The target is a YhcH/YjgK/YiaL family protein: MIYDTLNNLPNYLGMSDNLDAVIEFVMARDINNLPAGKTRIDGDKAVVTVSTVTPQTSDKALFQRRDDHLTLETDLEGSELFEVSLGELTPTRPADEAADLTVGTAGTSIAGMLCEGRFALYLAGEPYKSGLKAQGCGKLKKAVFSIELDEDEEAE

The starting binder is a nanobody (VHH): EVQLVESGGGLVQPGGSLRLSCTTSTSSSNVLLAGWYRQAPGKQRELVASILSSGSTDYADSMKGRFTISRDNARNTVFLEMNNLTTEDTAVYYCNAYVRVALFGTTQYWGQGTQVTVSS

This is the structural model for those sequences.
């Protein structure tokens, strides 16, 4: 994972074209003004979803993994805890291939807090829990960026 | 030290057009994100347009349809084409670039600015 401030996003330019598009998008505007729901940044290659969620305790949440997407999360209002696993995810149901989503159980390796002005970038193949209940926070407004992996290699 | 040199500003009548140029002293392959900002007297500096090394562009909402950002990587140059100018476009226009300086790091550089004046 990458965990940093939004102001430091330009340091991650050049990692992928689709991540670069997200960084440009965030630097060009006040993301607090984004409408609820989906906004397409570059078709389906980069999409932001703004939503209000009720945070869950860790014991009621499943780890999630995306094999073909990066996920960049930032809180527009409120605070959350997150967990990342360095281990394998044990699926609790079949993968949702249309959403590029596998959910299940894993061992927590790191935990931290996400609040206003910070982001977490969860890597492809990396199991994580987000939107976890932080003390004193009953509702979250989140921006979640779905970022397709680049096609930088030769394809058949 | 990277230098950005703007040119193409000047006086133009309302409805007119200008093309601004920004030449960088580093290879375009090191310029990961470039843009044009402007600052009118008594106002804060605001983004006009930006362009990624991939060629993907973004525009401030008020500039859409009138301004076009582009880059010529062979000449290490970023352009801003400004059309249908109004007196509200009068400002100093600054070139800006995020340049790769480390494996995971950029430094932001600014040009000295070029004056654009729109008056009848």
């Amino acid at each position: 994972m990458i965990y940093d401030t939004l102001n430091n996003l330009p340091n991650y330019l050049g990692m992928s074209d689709n991540l670069d598009a997200v960084i440009e998008f965030v630097m060009a505007r006040d993301i607090n003004n984004l409408p609820a729901g989906k906004t397409r940044i570059d078709g389906d290659k980069a999409v932001v979803t703004v939503s209000t969620v009720t945070p869950q305790t860790s014991d009621k949440a499943l780890f999630q993994r995306r094999d073909d997407h990066l996920t960049l999360e930032t809180d527009l209002e409120g605070s959350e805890l997150f967990e990342v696993s360095l281990g394998e995810l044990t699926p609790t149901r079949p993968a949702d291939e249309a959403a590029d989503l596998t959910v299940g159980t894993a061992g927590t390796s790191i935990a931290g807090m996400l609040c206003e002005g910070r982001f977490a970038l969860y890597l492809a193949g990396e199991p994580y829990k987000s939107g976890l209940k932080a003390q004193g926070c009953g509702k979250l407004k989140k921006a979640v960026f779905s970022i397709e992996l680049d096609e930088d290699e030769e394809a058949e | 030290e990277v230098q950005l040199v703007e040119s193409g500003g000047g006086l133009v009548q309302p409805g007119g057009s200008l093309r601004l140029s920004c030449t960088t002293s580093t290879s375009s392959s090191n310029v990961l994100l470039a843009g044009w900002y402007r600052q009118a007297p008594g106002k804060q500096r605001e983004l006009v347009a930006s362009i990624l090394s991939s060629g993907s562009t973004d525009y401030a909402d008020s500039m859409k349809g009138r301004f076009t950002i582009s880059r010529d990587n062979a000449r290490n140059t970023v352009f801003l084409e400004m059309n249908n100018l109004t007196t509200e476009d009068t400002a100093v226009y600054y070139c800006n670039a995020y340049v790769r300086v480390a494996l995971f790091g950029t430094t932001q550089y600014w040009g000295q600015g070029t004056q654009v004046t729109v008056s009848s």

The site is largely helical. It combines nonpolar target residues (P10, L13, M27, A28) with acidic ones (D17, D20, E24), polar N11 and basic R29. The nanobody reaches it with all three CDR loops and framework residue L47. Numbering runs sequentially along each chain and follows no antibody scheme.

Nothing here is measured: all structures and effects on binding are a model's predictions. Each mutant is made from, and compared with, the baseline, the best binder design so far.

## Mutant 1

What does L52R/S56Y do in CDR2?

Prediction: It comes out behind the starting design. L52 lies against target D20 and E24, whereas R52 leaves E24 and forms a salt bridge with target D17, which Y56 also contacts. Binder D58 loses its salt bridge to target R29, so the losses may outweigh the gains.

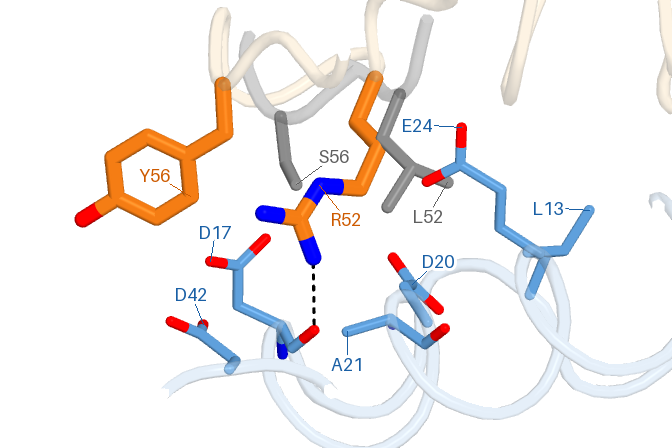
L52R/S56Y near target D17, D20 and E24, with old side chains gray, new ones orange and target residues blue. These views use one predicted model apiece and draw its polar contacts as dashes; only those that persist from model to model count as bonds in the text.

## Mutant 2

How does L32F/L52D fare?

Prediction: It falls far behind, with no reliable docked arrangement. Binder L32 normally meets target L13. D52 would put negative charge beside target D20 and E24, making repulsion plausible, though F32 may contribute.

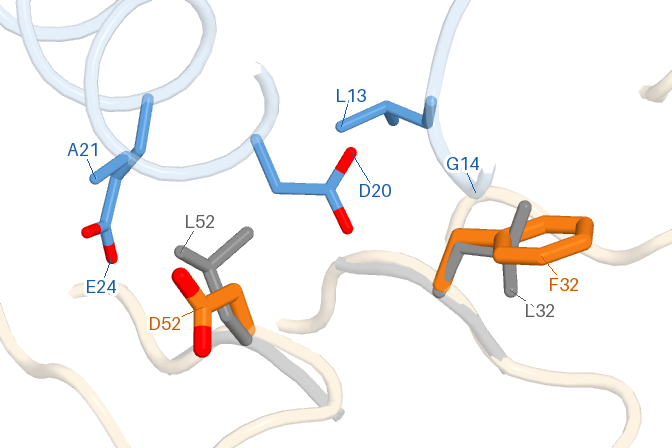
L32F/L52D overlaid on the baseline pose, near target L13, D20 and E24.

## Mutant 3

What happens with L32R/L33M in CDR1?

Prediction: This pair comes out far behind. Both leucines rest on target L13, and the model cannot place the mutant with certainty. Charged arginine may suit that nonpolar neighbor poorly, but its effect is not isolated.

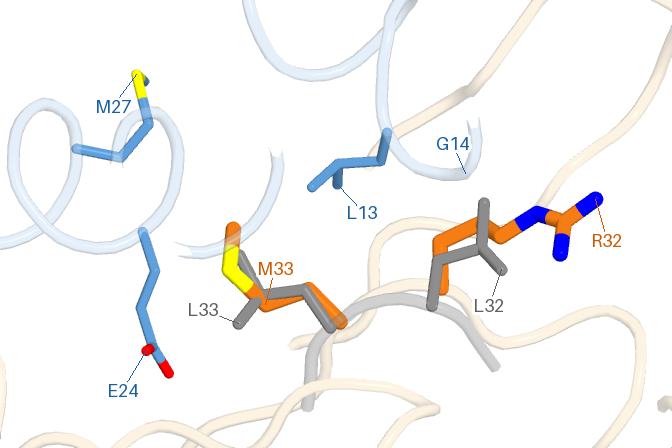
L32R/L33M with target L13, G14, E24 and M27.

## Mutant 4

What does S54E do alone?

Prediction: It puts the design far behind. Binder S54 only grazes target D17, yet the mutant has no dependable pose. The longer, negative glutamate probably comes too close to that acid.

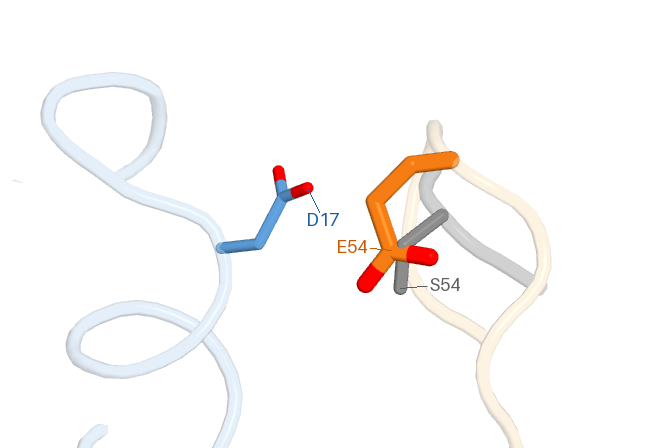
S54E beside target D17.

## Mutant 5

How does L32M/Y59Q compare?

Prediction: It comes out ahead and becomes the baseline. Flexible, nonpolar M32 keeps the contact with target L13, while Q59 gives up a marginal one with target R29. Hydrogen bonds appear from binder R100 to the target L13 backbone, and from the binder D58 backbone to target E24. Either mutation could be responsible.

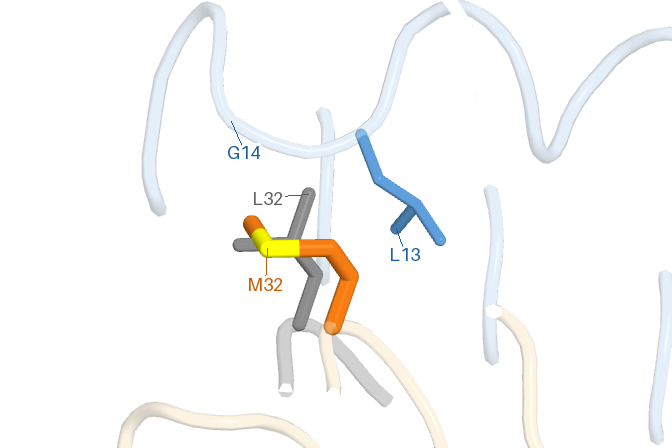
L32M beside target L13 and G14.

## Mutant 6

What follows from L33E/F104A?

Prediction: The mutant lands far behind, without a trustworthy pose. In the baseline, L33 touches target E24 and F104 touches target Y12. Setting acid against acid and removing an aromatic contact could both be costly.

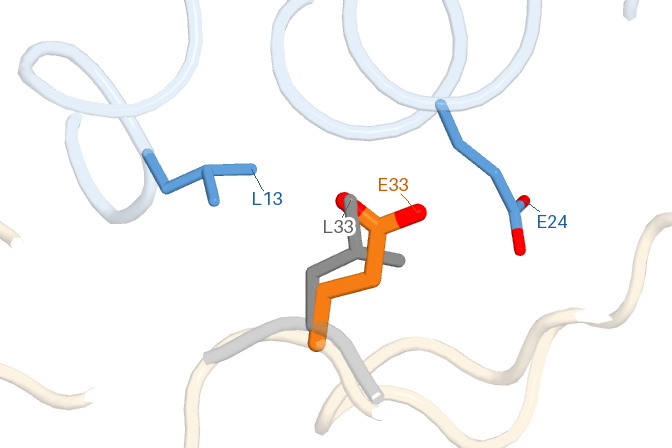
L33E overlaid on the baseline pose, near target L13 and E24.

## Mutant 7

What is the effect of Y98H in CDR3?

Prediction: It comes out behind. Both rings lie against target P10, so the contacts do not explain the difference.

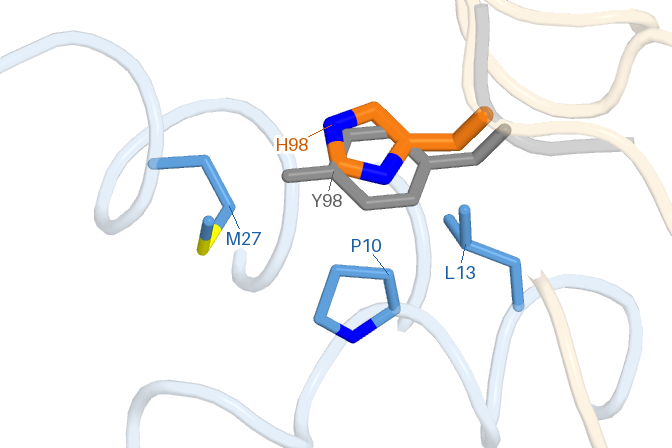
Y98H with target P10, L13 and M27.

## Mutant 8

Where does S28A/G105I place?

Prediction: It moves ahead, and both mutations carry forward. Binder position 28 still makes no lasting contact, and 105 still only brushes target N11. Binder Y98 gains a contact with target M27, while the D58 backbone loses its hydrogen bond to target E24. Any benefit may be indirect, perhaps through loop shape.

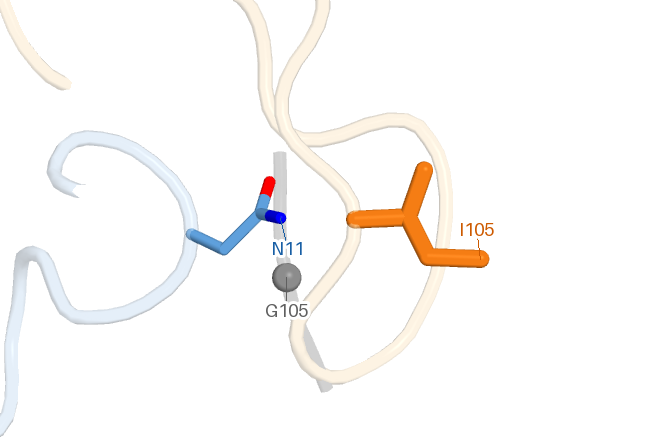
G105I beside target N11.

## Mutant 9

What does S50N change?

Prediction: This single mutation comes out ahead and joins the baseline. Serine and asparagine both touch target E24 and hydrogen bond to it. The longer amide may reach the carboxylate with better geometry.

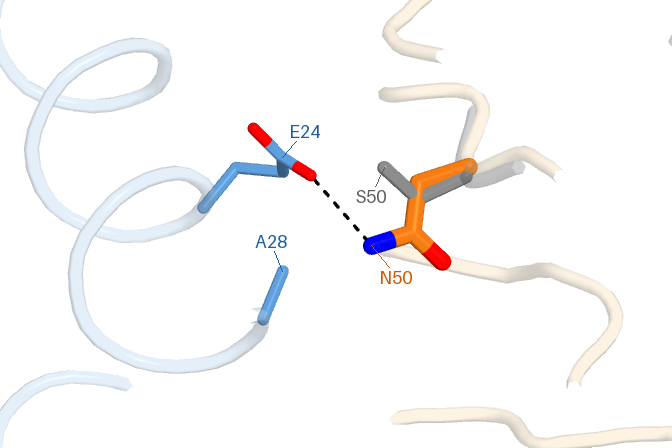
S50N with target E24 and A28.

## Mutant 10

How does L52D/R100S perform?

Prediction: It drops far behind, and its placement is uncertain. Baseline R100 hydrogen bonds to the target backbone at N11 and L13, probably beyond serine's reach. D52 would again face target D20 and E24, so both changes are suspect.

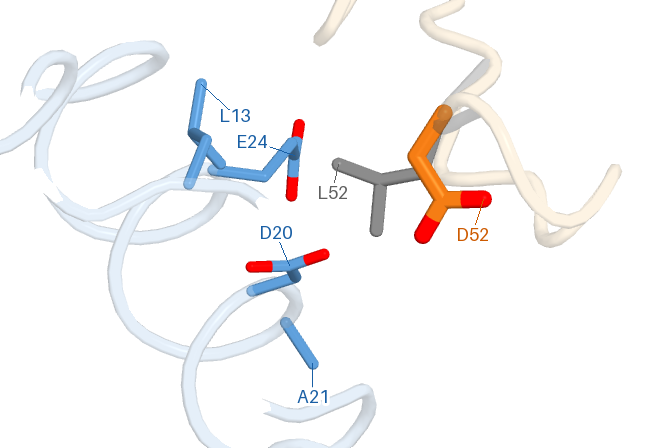
L52D overlaid on the baseline pose, near target D20, A21 and E24.

## Mutant 11

What comes of D58E?

Prediction: The longer acid comes out behind. It keeps the salt bridge to target R29, stays near target E24 and adds contact with target A28. Binder N50 loses its hydrogen bond to E24 while binder S56 gains one, possibly an unfavorable exchange.

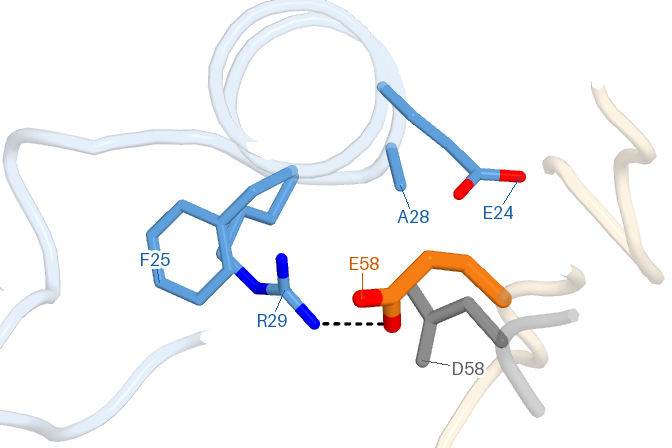
D58E with target E24, A28 and R29.

## Mutant 12

What does L33G/N50K/L52Q/R100Y do?

Prediction: It finishes far behind, with no credible pose. Binder L33, N50 and L52 all contact target E24 in the baseline, and R100 bonds to the target backbone. Lysine could in principle pair with E24, but four simultaneous changes hide any individual effect.

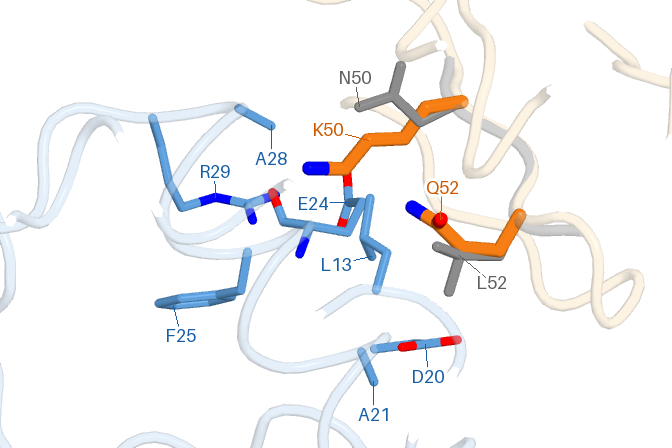
N50K/L52Q overlaid on the baseline pose, near target D20, E24 and A28.

## Mutant 13

How does Y98L/F104G turn out?

Prediction: The design is far behind and cannot be docked reliably. Baseline Y98 covers target P10 and M27, while F104 just skims target N11. Losing both rings may reduce packing or loosen CDR3.

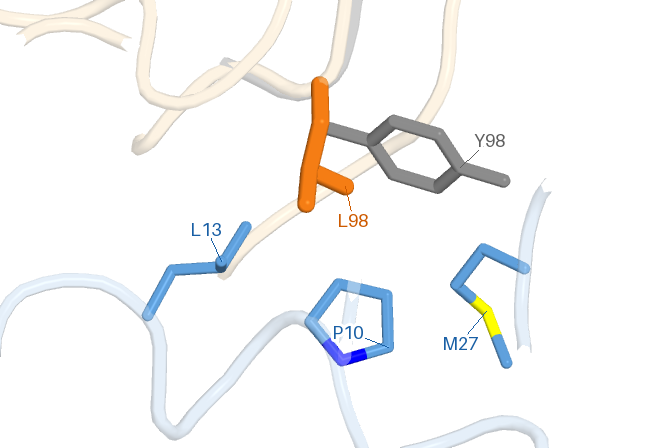
Y98L overlaid on the baseline pose, near target P10, L13 and M27.

## Mutant 14

What happens with L33F/Q59Y/I105L/T106V?

Prediction: The combination comes out ahead and is the new baseline. F33 keeps contact with target E24 and also reaches target L13. V106 loses threonine's hydrogen bond to the target P10 backbone, but nestles against target P10 and N11 and retains its backbone bond to N11. The restored Y59 and new L105 add no contacts. Better nonpolar packing is plausible, though no single mutation can be credited.

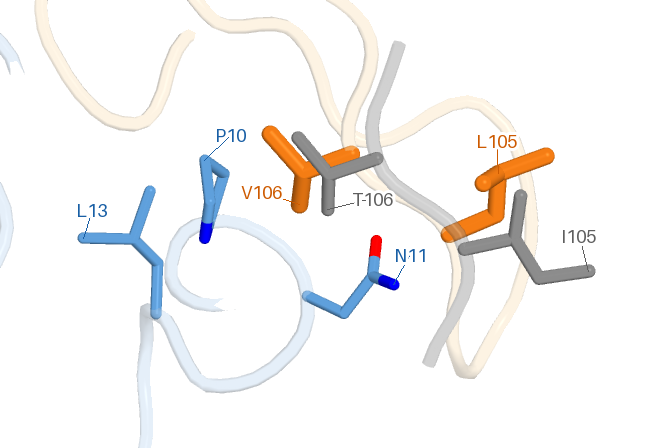
I105L/T106V with target P10, N11 and L13.

## Mutant 15

How does D58K/V106L fare?

Prediction: It comes out far behind, leaving the pose unresolved. Binder D58 sits near target E24 but pairs with target R29, which lysine would likely repel. The larger L106 might also crowd target P10 and N11.

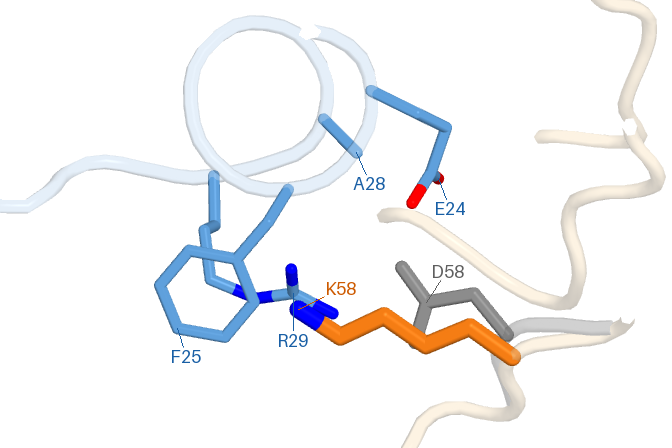
D58K overlaid on the baseline pose, near target E24, A28 and R29.

## Mutant 16

Where does N50I/L52I/Y98F/F104L place?

Prediction: It ends up far behind. I50 touches target E24 and A28, but its side chain cannot hydrogen bond, and I52 loses contact with target D20. F98 meets target P10 and now M27, while position 104 remains peripheral. The lost CDR2 interactions may matter most, although they are not tested separately.

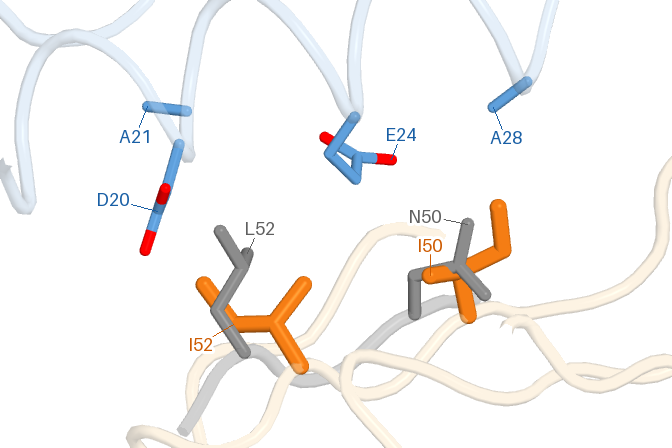
N50I/L52I with target D20, E24 and A28.

## The resulting design

Mutant 14 is the best overall, far ahead of the start in the prediction and with a confidently modelled interface. It carries S28A/L32M/L33F/S50N/G105L/T106V.

Its sequence is: EVQLVESGGGLVQPGGSLRLSCTTSTSASNVMFAGWYRQAPGKQRELVANILSSGSTDYADSMKGRFTISRDNARNTVFLEMNNLTTEDTAVYYCNAYVRVALFLVTQYWGQGTQVTVSS

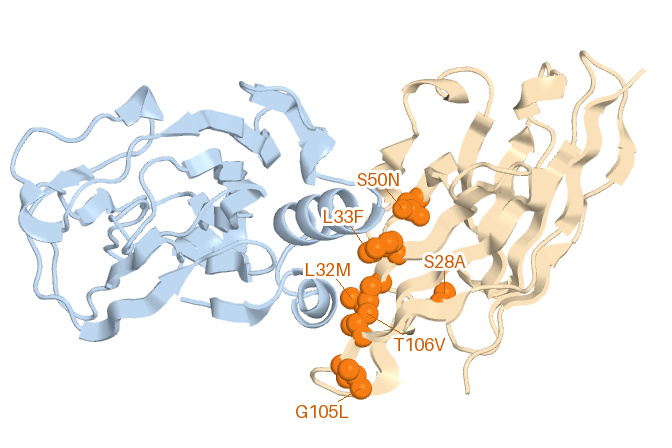
The final complex, with the target pale blue, the binder pale orange and side chains that differ from the start as orange spheres.

## What this target wants

Around target E24, the predictions favor a neutral hydrogen bond donor among nonpolar side chains: binder N50, with F33 and L52. Asparagine at 50 is the only gain traced to a single mutation. At binder position 58, aspartate pairs with target R29 and is preferred over glutamate.

Along target P10, N11 and L13, they favor nonpolar and aromatic packing from binder M32, F33, Y98 and V106, with R100 bonding to the target backbone. Tyrosine outperforms histidine at 98, while support for the others comes from combined mutations.

The predictions argue against new acids facing target D17, D20 or E24, most clearly at binder position 54 and probably at 52 and 33. Every mutant that replaces binder L52, D58, Y98, R100 or F104 comes out behind, usually alongside other changes, so keeping these residues is the cautious choice.